A minibinder against a DUF1731 domain-containing protein

The starting design is a 66-residue minibinder that meets its target, a DUF1731 domain-containing protein from Caulobacteraceae, with a helix and the edge of a sheet. All the structures and effects described here are computed, with binding judged from the predicted interface rather than measured.

Target sequence: MFGPGEKGNYSNLAGALKRGLFAYPGRKTTIKSGGFVDELLAAIEFAIEKQEAEITFNFAYPTESTTEDIVKTFGRVSSVGVKYPILPIAPLLAIAWGFEVLSKLGFKNPIHRERIWKLVRSTRVKPGWLLSNGYVFETDIEAALKTWSQETQGTFA

Starting binder: DLLLANFLRRFQRRNPDYSIEPLRYDPDDGILAARVRRADGSVLFDFVAIAYDGEGAPLRIFPPRQ

The predicted pose of the binder on its target:
Amino acid sequence: MFGPGEKGNYSNLAGALKRGLFAYPGRKTTIKSGGFVDELLAAIEFAIEKQEAEITFNFAYPTESTTEDIVKTFGRVSSVGVKYPILPIAPLLAIAWGFEVLSKLGFKNPIHRERIWKLVRSTRVKPGWLLSNGYVFETDIEAALKTWSQETQGTFA
Amino acid sequence: DLLLANFLRRFQRRNPDYSIEPLRYDPDDGILAARVRRADGSVLFDFVAIAYDGEGAPLRIFPPRQ
């Protein structure tokens, strides 16, 4: 879930793009799942109407978006650049390894090779129950980012 | 906290006849549990949202207590 007040992947990406200091970790093609807070609320309201039993379901937009797709969508809804380099995974791992060595020497830091791999790994959450039960998504990522921008005066805070 | 407050405000705006009360909010584990009540105070449902790897959110909706 993303939206006003989010401190996760979408907010971090928005900040990096506004600063112009972004590079794709490893590849442009990593799939990132997510959905806007208003769409989540609509999904909850839909599930309530089915409320004869306990329901467990996944929430995400049904259309898979790569990191590049999301960056380009930010470019369409705000005045950020959309062309950024790819940082190959091997140099990133080498840099993280160097920081792990510094940590062993007493220079504590949060950078580890495991964190680098998480940046490259795709996450594919499918809204199977919602689609099977006739839920119709009201928004897509572009509409969501437009709303988020409007509500935060372009800060995505 | 700001994300939670915005979520609760948006729910209340979309559902003016209901009230929503957070039961558990743990952003580090990606957990939000909440209770929704009707205007008469009776529980309509509870829900738990859990962020999977911080990117997806499995939702679990519990029927009203009997």

The binder's first helix runs from the target's N-terminal loop along the target helix bearing V37 to I48. Binder F7 and F11 cover hydrophobic residues there, while R10 forms salt bridges with target D38 and E151, and R14 with target E45. From the binder's third strand, F45 and F47 lean on target I44. Its fourth strand pairs with a target strand, the backbones of L59 and I61 hydrogen bonding to target F57 and I55. Each mutant is made from, and compared with, the parent sequence, meaning the best design up to that point.

1. The complex between the target and the F11Q+R14K mutant is predicted to be far weaker than that of the parent sequence. Binder F11 normally rests on target L41, and R14 lies across L41 and A42 to reach E45. Glutamine is a polar partner for a leucine, and lysine keeps the charge but lacks arginine's broad guanidinium group. Either could matter, but the mutant has no reliable pose to inspect.

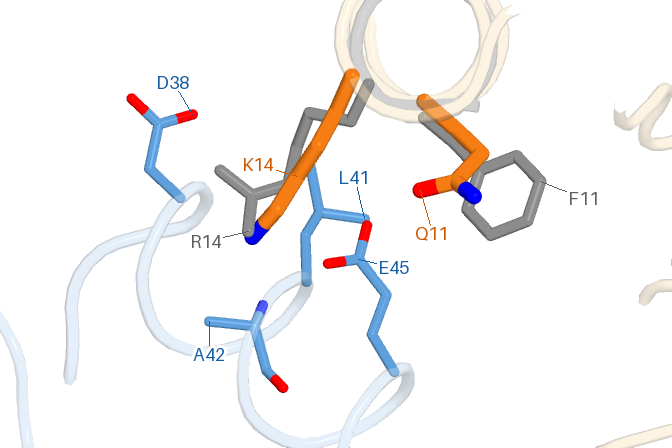
F11Q and R14K laid onto the parent's pose near target D38, L41, A42 and E45, with old side chains gray, new ones orange and target residues blue. In every panel, a dashed line is a polar contact in that particular model; the discussion ignores those that don't recur across predictions.

2. As far as predicted binding goes, L3A+R14E+F47Y is strongly detrimental. The mutations shorten binder L3 against target M1, G5 and E6, reverse the charge facing target E45, and add a hydroxyl to the ring on target I44. Charge repulsion is a natural suspect, though the model cannot place this mutant with confidence and the mutations cannot be separated.

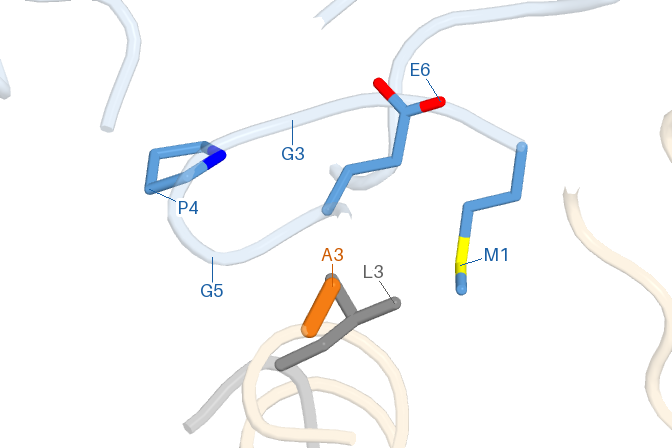
L3A beside target M1, P4, G5 and E6.

3. The F62Y change seems to do nothing to predicted binding. Either ring, in the binder's fourth strand, lies against target E54, and the hydroxyl finds no new partner. The parent sequence stays.

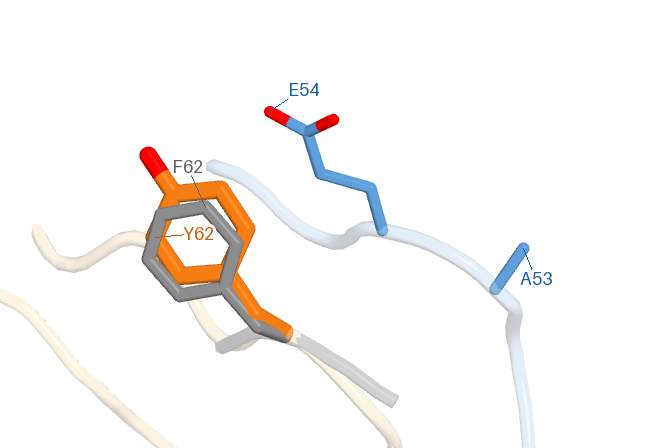
F62Y with target A53 and E54.

4. Benchmarked against the parent sequence, the F7Y+F11L+L59Y mutant ranks lower for predicted binding. Binder F7 sits among target M1, V37, L40, L41 and I44, F11 covers target L41, and L59 touches target L40 and F57. Changing all three may disturb the fit over this hydrophobic patch, particularly with a bulky ring at 59, but the mutant's placement is too uncertain to tell.

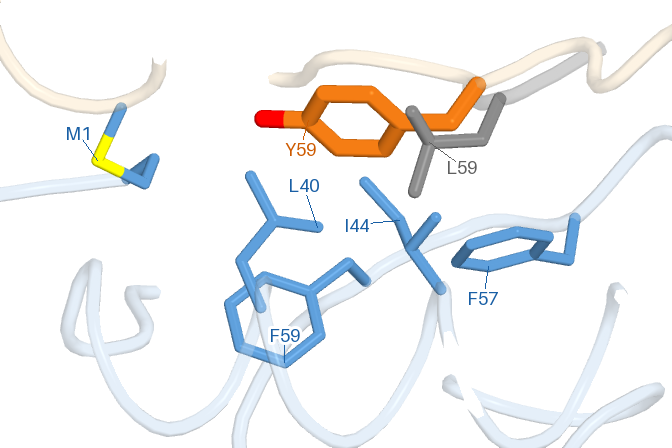
L59Y among target M1, L40, I44, F57 and F59.

5. The target is predicted to bind the P58Q mutant far more tightly than the parent sequence. Binder P58, in the fourth strand, only grazes target F57 and N58, whereas glutamine settles against target T56. Binder Y52 also comes in, hydrogen bonding to target N58 and touching V125, while the helix gives up a little contact with target M1 and L41. Proline restricts the backbone and has no amide hydrogen, so removing it probably lets the strand and preceding loop fit better. P58Q is carried forward.

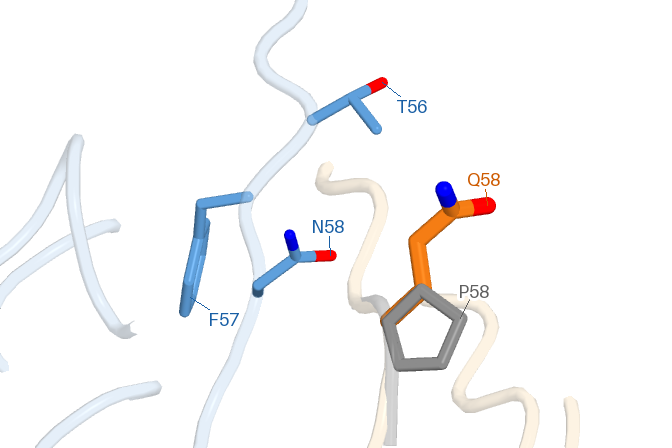
P58Q alongside target T56, F57 and N58.

6. In terms of modelled binding, R10S+F47I+G56N is very harmful. Serine at binder position 10 still touches target V37 but loses the salt bridges to D38 and E151. Binder I47 scarcely reaches target I44, and N56, in the loop, makes almost no contact. The pose shifts, and binder L2 and L3 leave the target's N-terminal loop. The lost charge pairs and aromatic cover are both plausible causes.

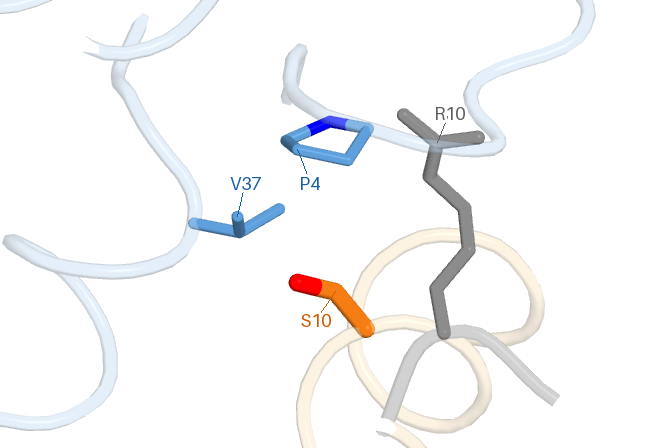
R10S near target P4 and V37, with the old binder laid onto the new pose.

7. The F7Y+F45Y+Y52H change appears to leave predicted binding where it was. Binder Y7 keeps target V37 and L41 but loses L40, and Y45 still covers target I44 and I48. H52 holds neither of the tyrosine's partners, target N58 and V125. New packing by binder A57 on target M1, and by I61 on target I44 and I48, may make up the difference. None of these mutations is kept.

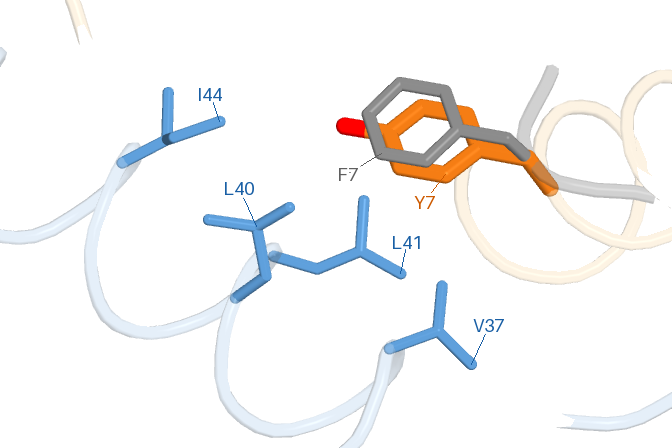
F7Y facing target V37, L40, L41 and I44.

8. Set against the parent sequence, the Y52L+I61P mutant ranks far lower for predicted binding. Binder L52 still touches target V125 but cannot hydrogen bond to N58. With proline at 61, the backbone hydrogen bond to target I55 disappears, and neighboring R60 loses its salt bridge to target E54. Since the previous mutant gave up the tyrosine's contacts without an overall penalty, broken strand pairing is the likelier explanation.

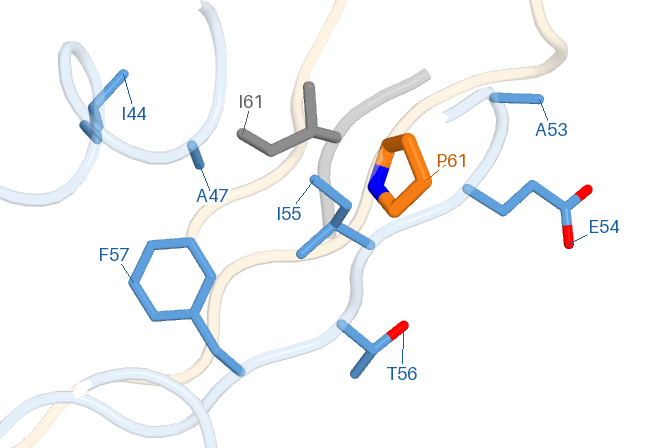
I61P with target I44, A47 and the stretch from A53 to F57.

9. The complex between the target and the G54N+R60P mutant is predicted to be about as tight as the parent's. The binder, however, adopts a different pose. Its R60 had a salt bridge with target E54 and a hydrogen bond to T56, while P60 lies on target N58. Loop position 54 is marginal either way, now brushing target R121. This tie says little about whether the original arrangement tolerates proline, and the parent sequence stays.

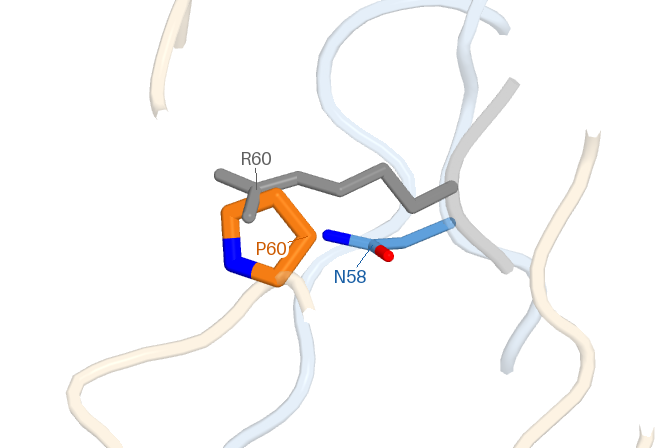
R60P next to target N58, with the old binder laid onto the new pose.

10. Where predicted binding is concerned, L3A+E55D is beneficial. Binder A3 keeps contact with target E6 and lets go of G5. In the loop before the fourth strand, binder E55 had its negative charge close to target E6. The shorter aspartate avoids that approach, stays against target N9 and Y10, and adds a backbone hydrogen bond with target S33 to the one with M1. Less repulsion or less bulk at the start of the helix could explain the gain, and both mutations are carried forward.

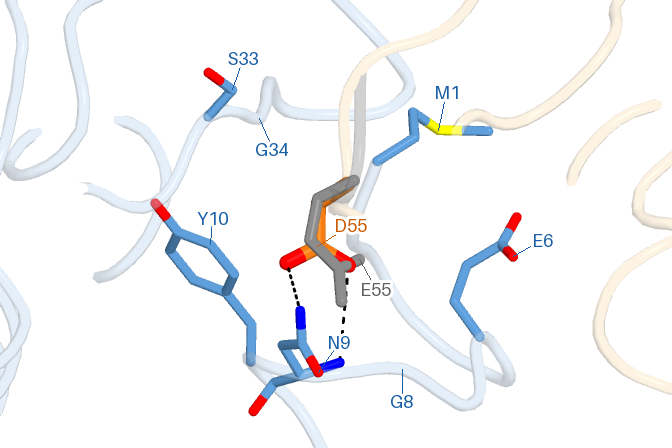
E55D surrounded by target M1, E6, N9, Y10 and S33.

11. The N6D change seems to make no difference to modelled binding. Binder N6 hydrogen bonds to the backbone of target P4, and aspartate, with no side-chain donor, simply rests on that proline. Small adjustments elsewhere, including a backbone hydrogen bond from binder G54 to target S33, may compensate. The parent sequence is unchanged.

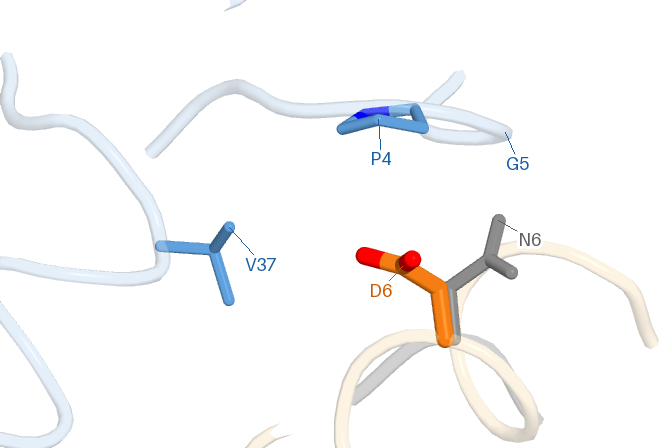
N6D near target P4, G5 and V37.

12. Compared with the parent sequence, the I61N mutant ranks lower for predicted binding. The backbone hydrogen bond to target I55 survives, but side-chain packing on target I55 and F57 is lost. Strand pairing alone is apparently not enough here, presumably because a polar amide is a poor match for this hydrophobic surface.

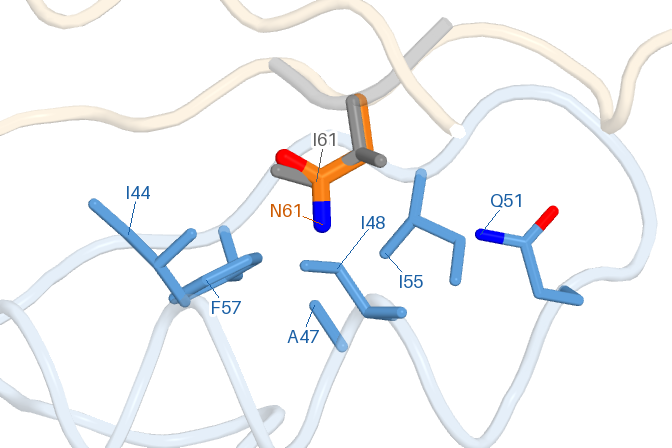
I61N among target I44, A47, I48, I55 and F57.

13. The target is expected to hold the F45P mutant about as tightly as the parent sequence. Proline in the binder's third strand retains target I48 but loses I44, and binder I61 comes off target F57. Meanwhile binder V36 reaches target I48, and Y18 and R38 form a hydrogen bond and a salt bridge with target E49. These gains may offset the missing ring, and the mutation is not kept.

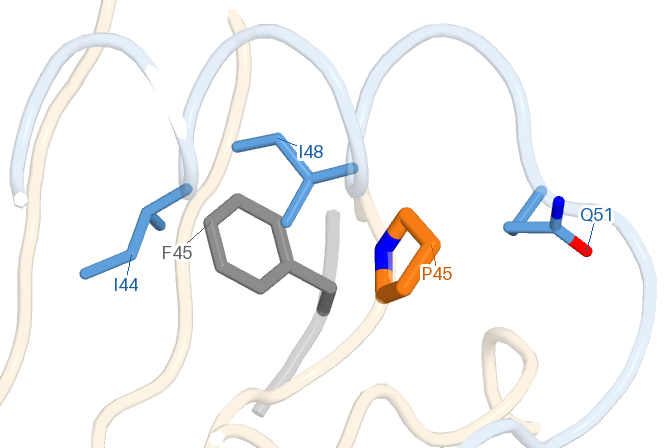
F45P opposite target I44, I48 and Q51.

14. As far as computed binding goes, N6D+I61L is neutral. Binder D6 again lacks the hydrogen bond to target P4. L61 preserves the backbone pairing and the packing on target I55 and F57, and extends to A47 and I48. With N6D neutral alone, leucine looks like a fair substitute for isoleucine, though the extra contacts bring no gain and the parent sequence stands.

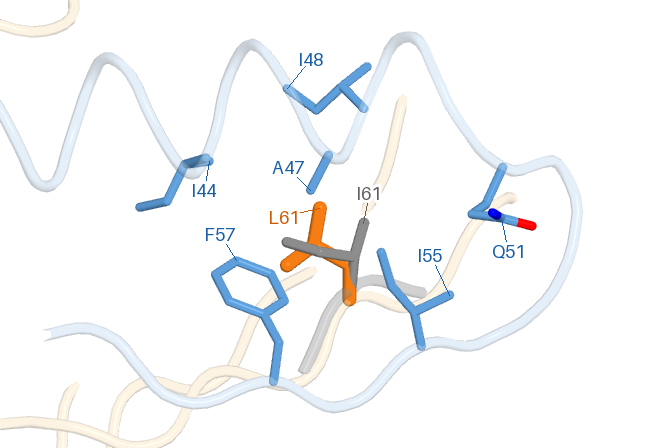
I61L among target A47, I48, I55 and F57.

15. The L2M change appears to have no effect on predicted binding. Both side chains sit at the start of the binder's helix and touch only target G5, which offers little surface to distinguish them. Leucine stays.

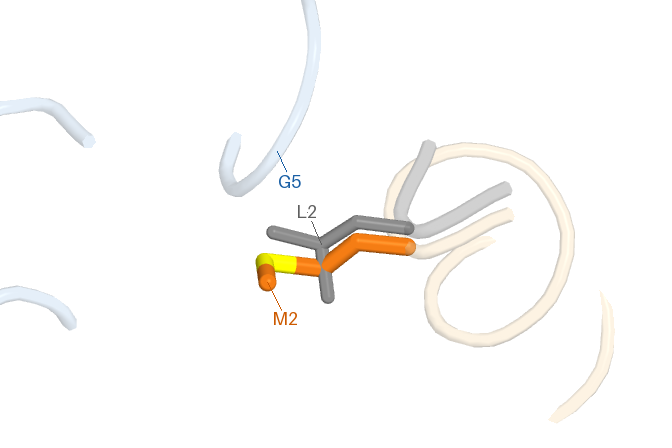
L2M beside target G5.

16. Benchmarked against the parent sequence, the R60P+I61L mutant ranks much lower for predicted binding. The pose changes, binder P60 has no lasting contact in place of the salt bridge to target E54, and L61 lies on target T56 without pairing to I55. Leucine was tolerated earlier, which casts suspicion on the proline. Yet R60P with G54N gave a tie, so the cost seems to depend on context. Both mutants containing it abandon the original pose.

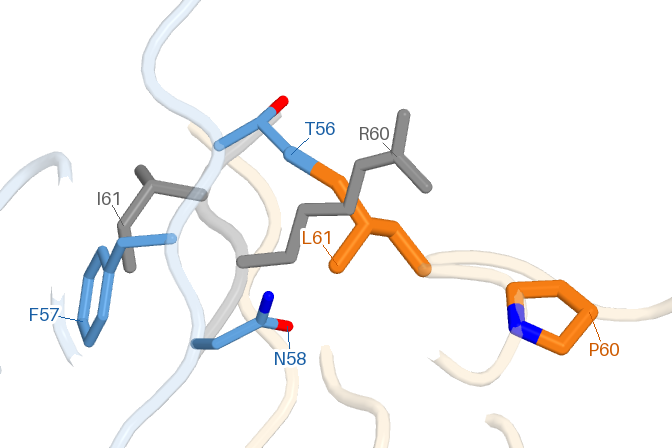
R60P and I61L by target T56, F57 and N58, with the old binder laid onto the new pose.

17. The complex between the target and the D55E mutant is modelled as about equal in strength to the parent's. Restoring the binder's glutamate drops the backbone hydrogen bond to target S33 but keeps contacts with target M1, N9 and Y10. Either acid evidently fits, which suggests that the gain from L3A+E55D owes more to the alanine, although its contacts do not show why. D55 is retained.

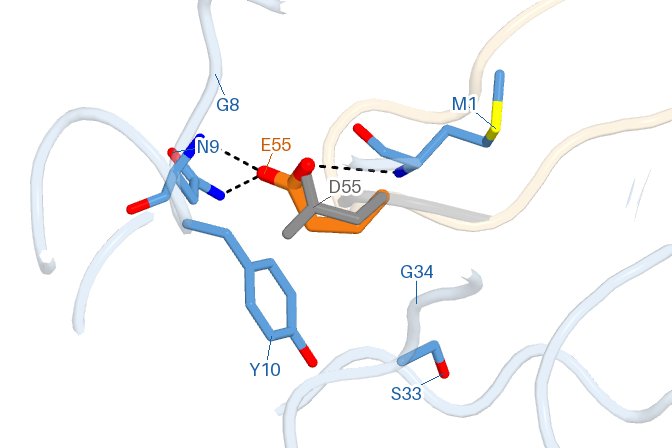
D55E with target M1, N9, Y10 and S33.

18. For predicted binding, N6D+Y52R+L59V is beneficial. Binder D6 rests on target P4, and R52 keeps target V125 while losing N58. V59 gives up target L40 but retains I44, F57 and the backbone hydrogen bond to F57. Along the helix, binder A3, F7 and R10 gain contact with target G5, M1 and D38, respectively. Valine suits a strand and may let the helix settle closer. N6D did nothing alone, but the other two mutations are not separated, so neither can take the credit. All three are carried forward.

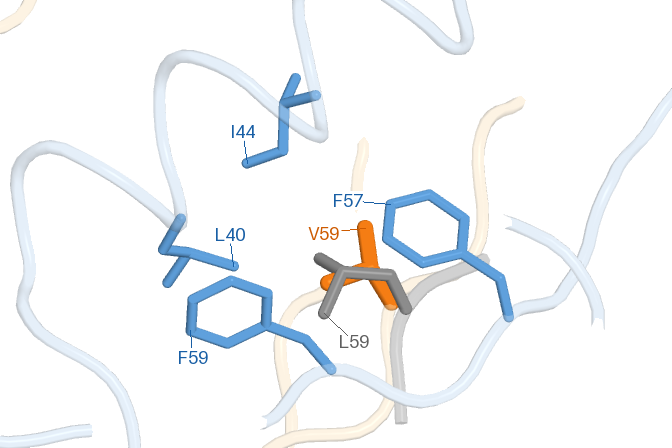
L59V against target L40, I44, F57 and F59.

19. The A3Y+R14H+F47V change seems to hurt predicted binding badly. Binder Y3 touches target E6 but no longer G5. H14, shorter than arginine and mostly uncharged, lies on target D38 and L41 and loses the salt bridges to E45 and E138. V47 no longer holds target I44. Any of the three may contribute, with the lost charge pairs and aromatic packing the most visible costs.

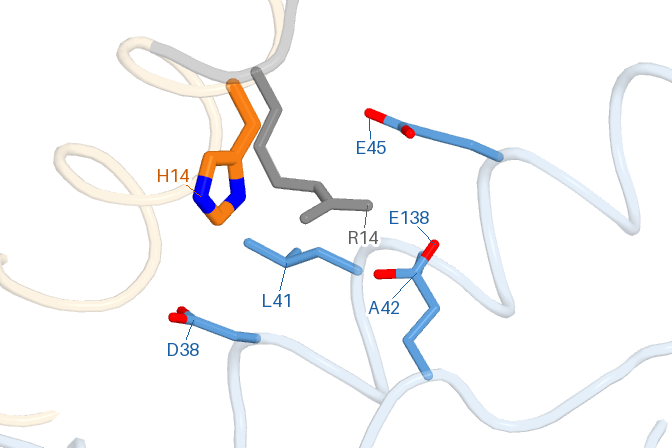
R14H near target D38, L41, A42, E45 and E138.

The best design overall is the parent sequence established with mutant 18, carrying L3A+N6D+Y52R+E55D+P58Q+L59V. It is predicted to bind far better than the starting design, and its interface is modelled with confidence.

Final binder: DLALADFLRRFQRRNPDYSIEPLRYDPDDGILAARVRRADGSVLFDFVAIARDGDGAQVRIFPPRQ

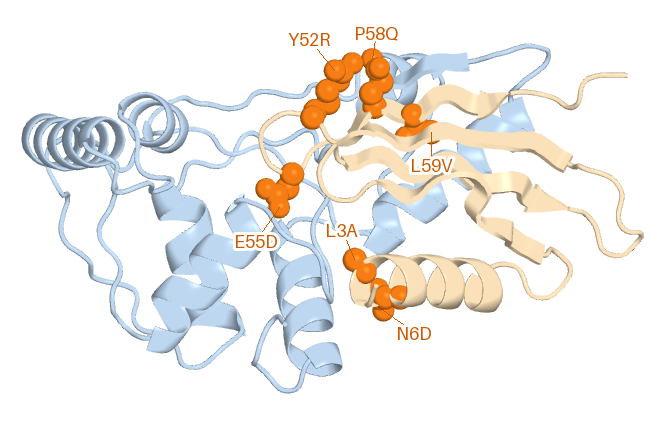
The whole final complex, with the target pale blue, the binder pale orange and side chains that differ from the start as orange spheres.

The predictions favor, above all, a binder strand that pairs cleanly with target I55 and F57. Glutamine in place of proline at binder position 58 gives the clearest gain. The neighboring side chains should be aliphatic, with valine or leucine at 59 and isoleucine or leucine at 61, while R60 pairs with target E54. Asparagine at 61 weakens predicted binding, and prolines at 60 or 61 accompany a changed pose or broken pairing.

Over the target helix, the predictions favor a hydrophobic center with positive charge beside it. Binder F7, F11 and F47 cover target V37, L41 and I44, while R10 pairs with target D38 and E151, and R14 with E45 and E138. Every mutant altering position 10, 11, 14 or 47 fares worse, though always with other mutations present, so keeping those residues is prudent without each being shown essential.

Near the target's N-terminal loop, the models favor a small residue at binder position 3 and accept either acid at 55. Positions 2, 6, 45, 52 and 62 tolerate at least some substitutions. The changes to avoid are those that interrupt the paired strand, strip hydrophobic cover from the target, or remove the arginines facing its acidic residues.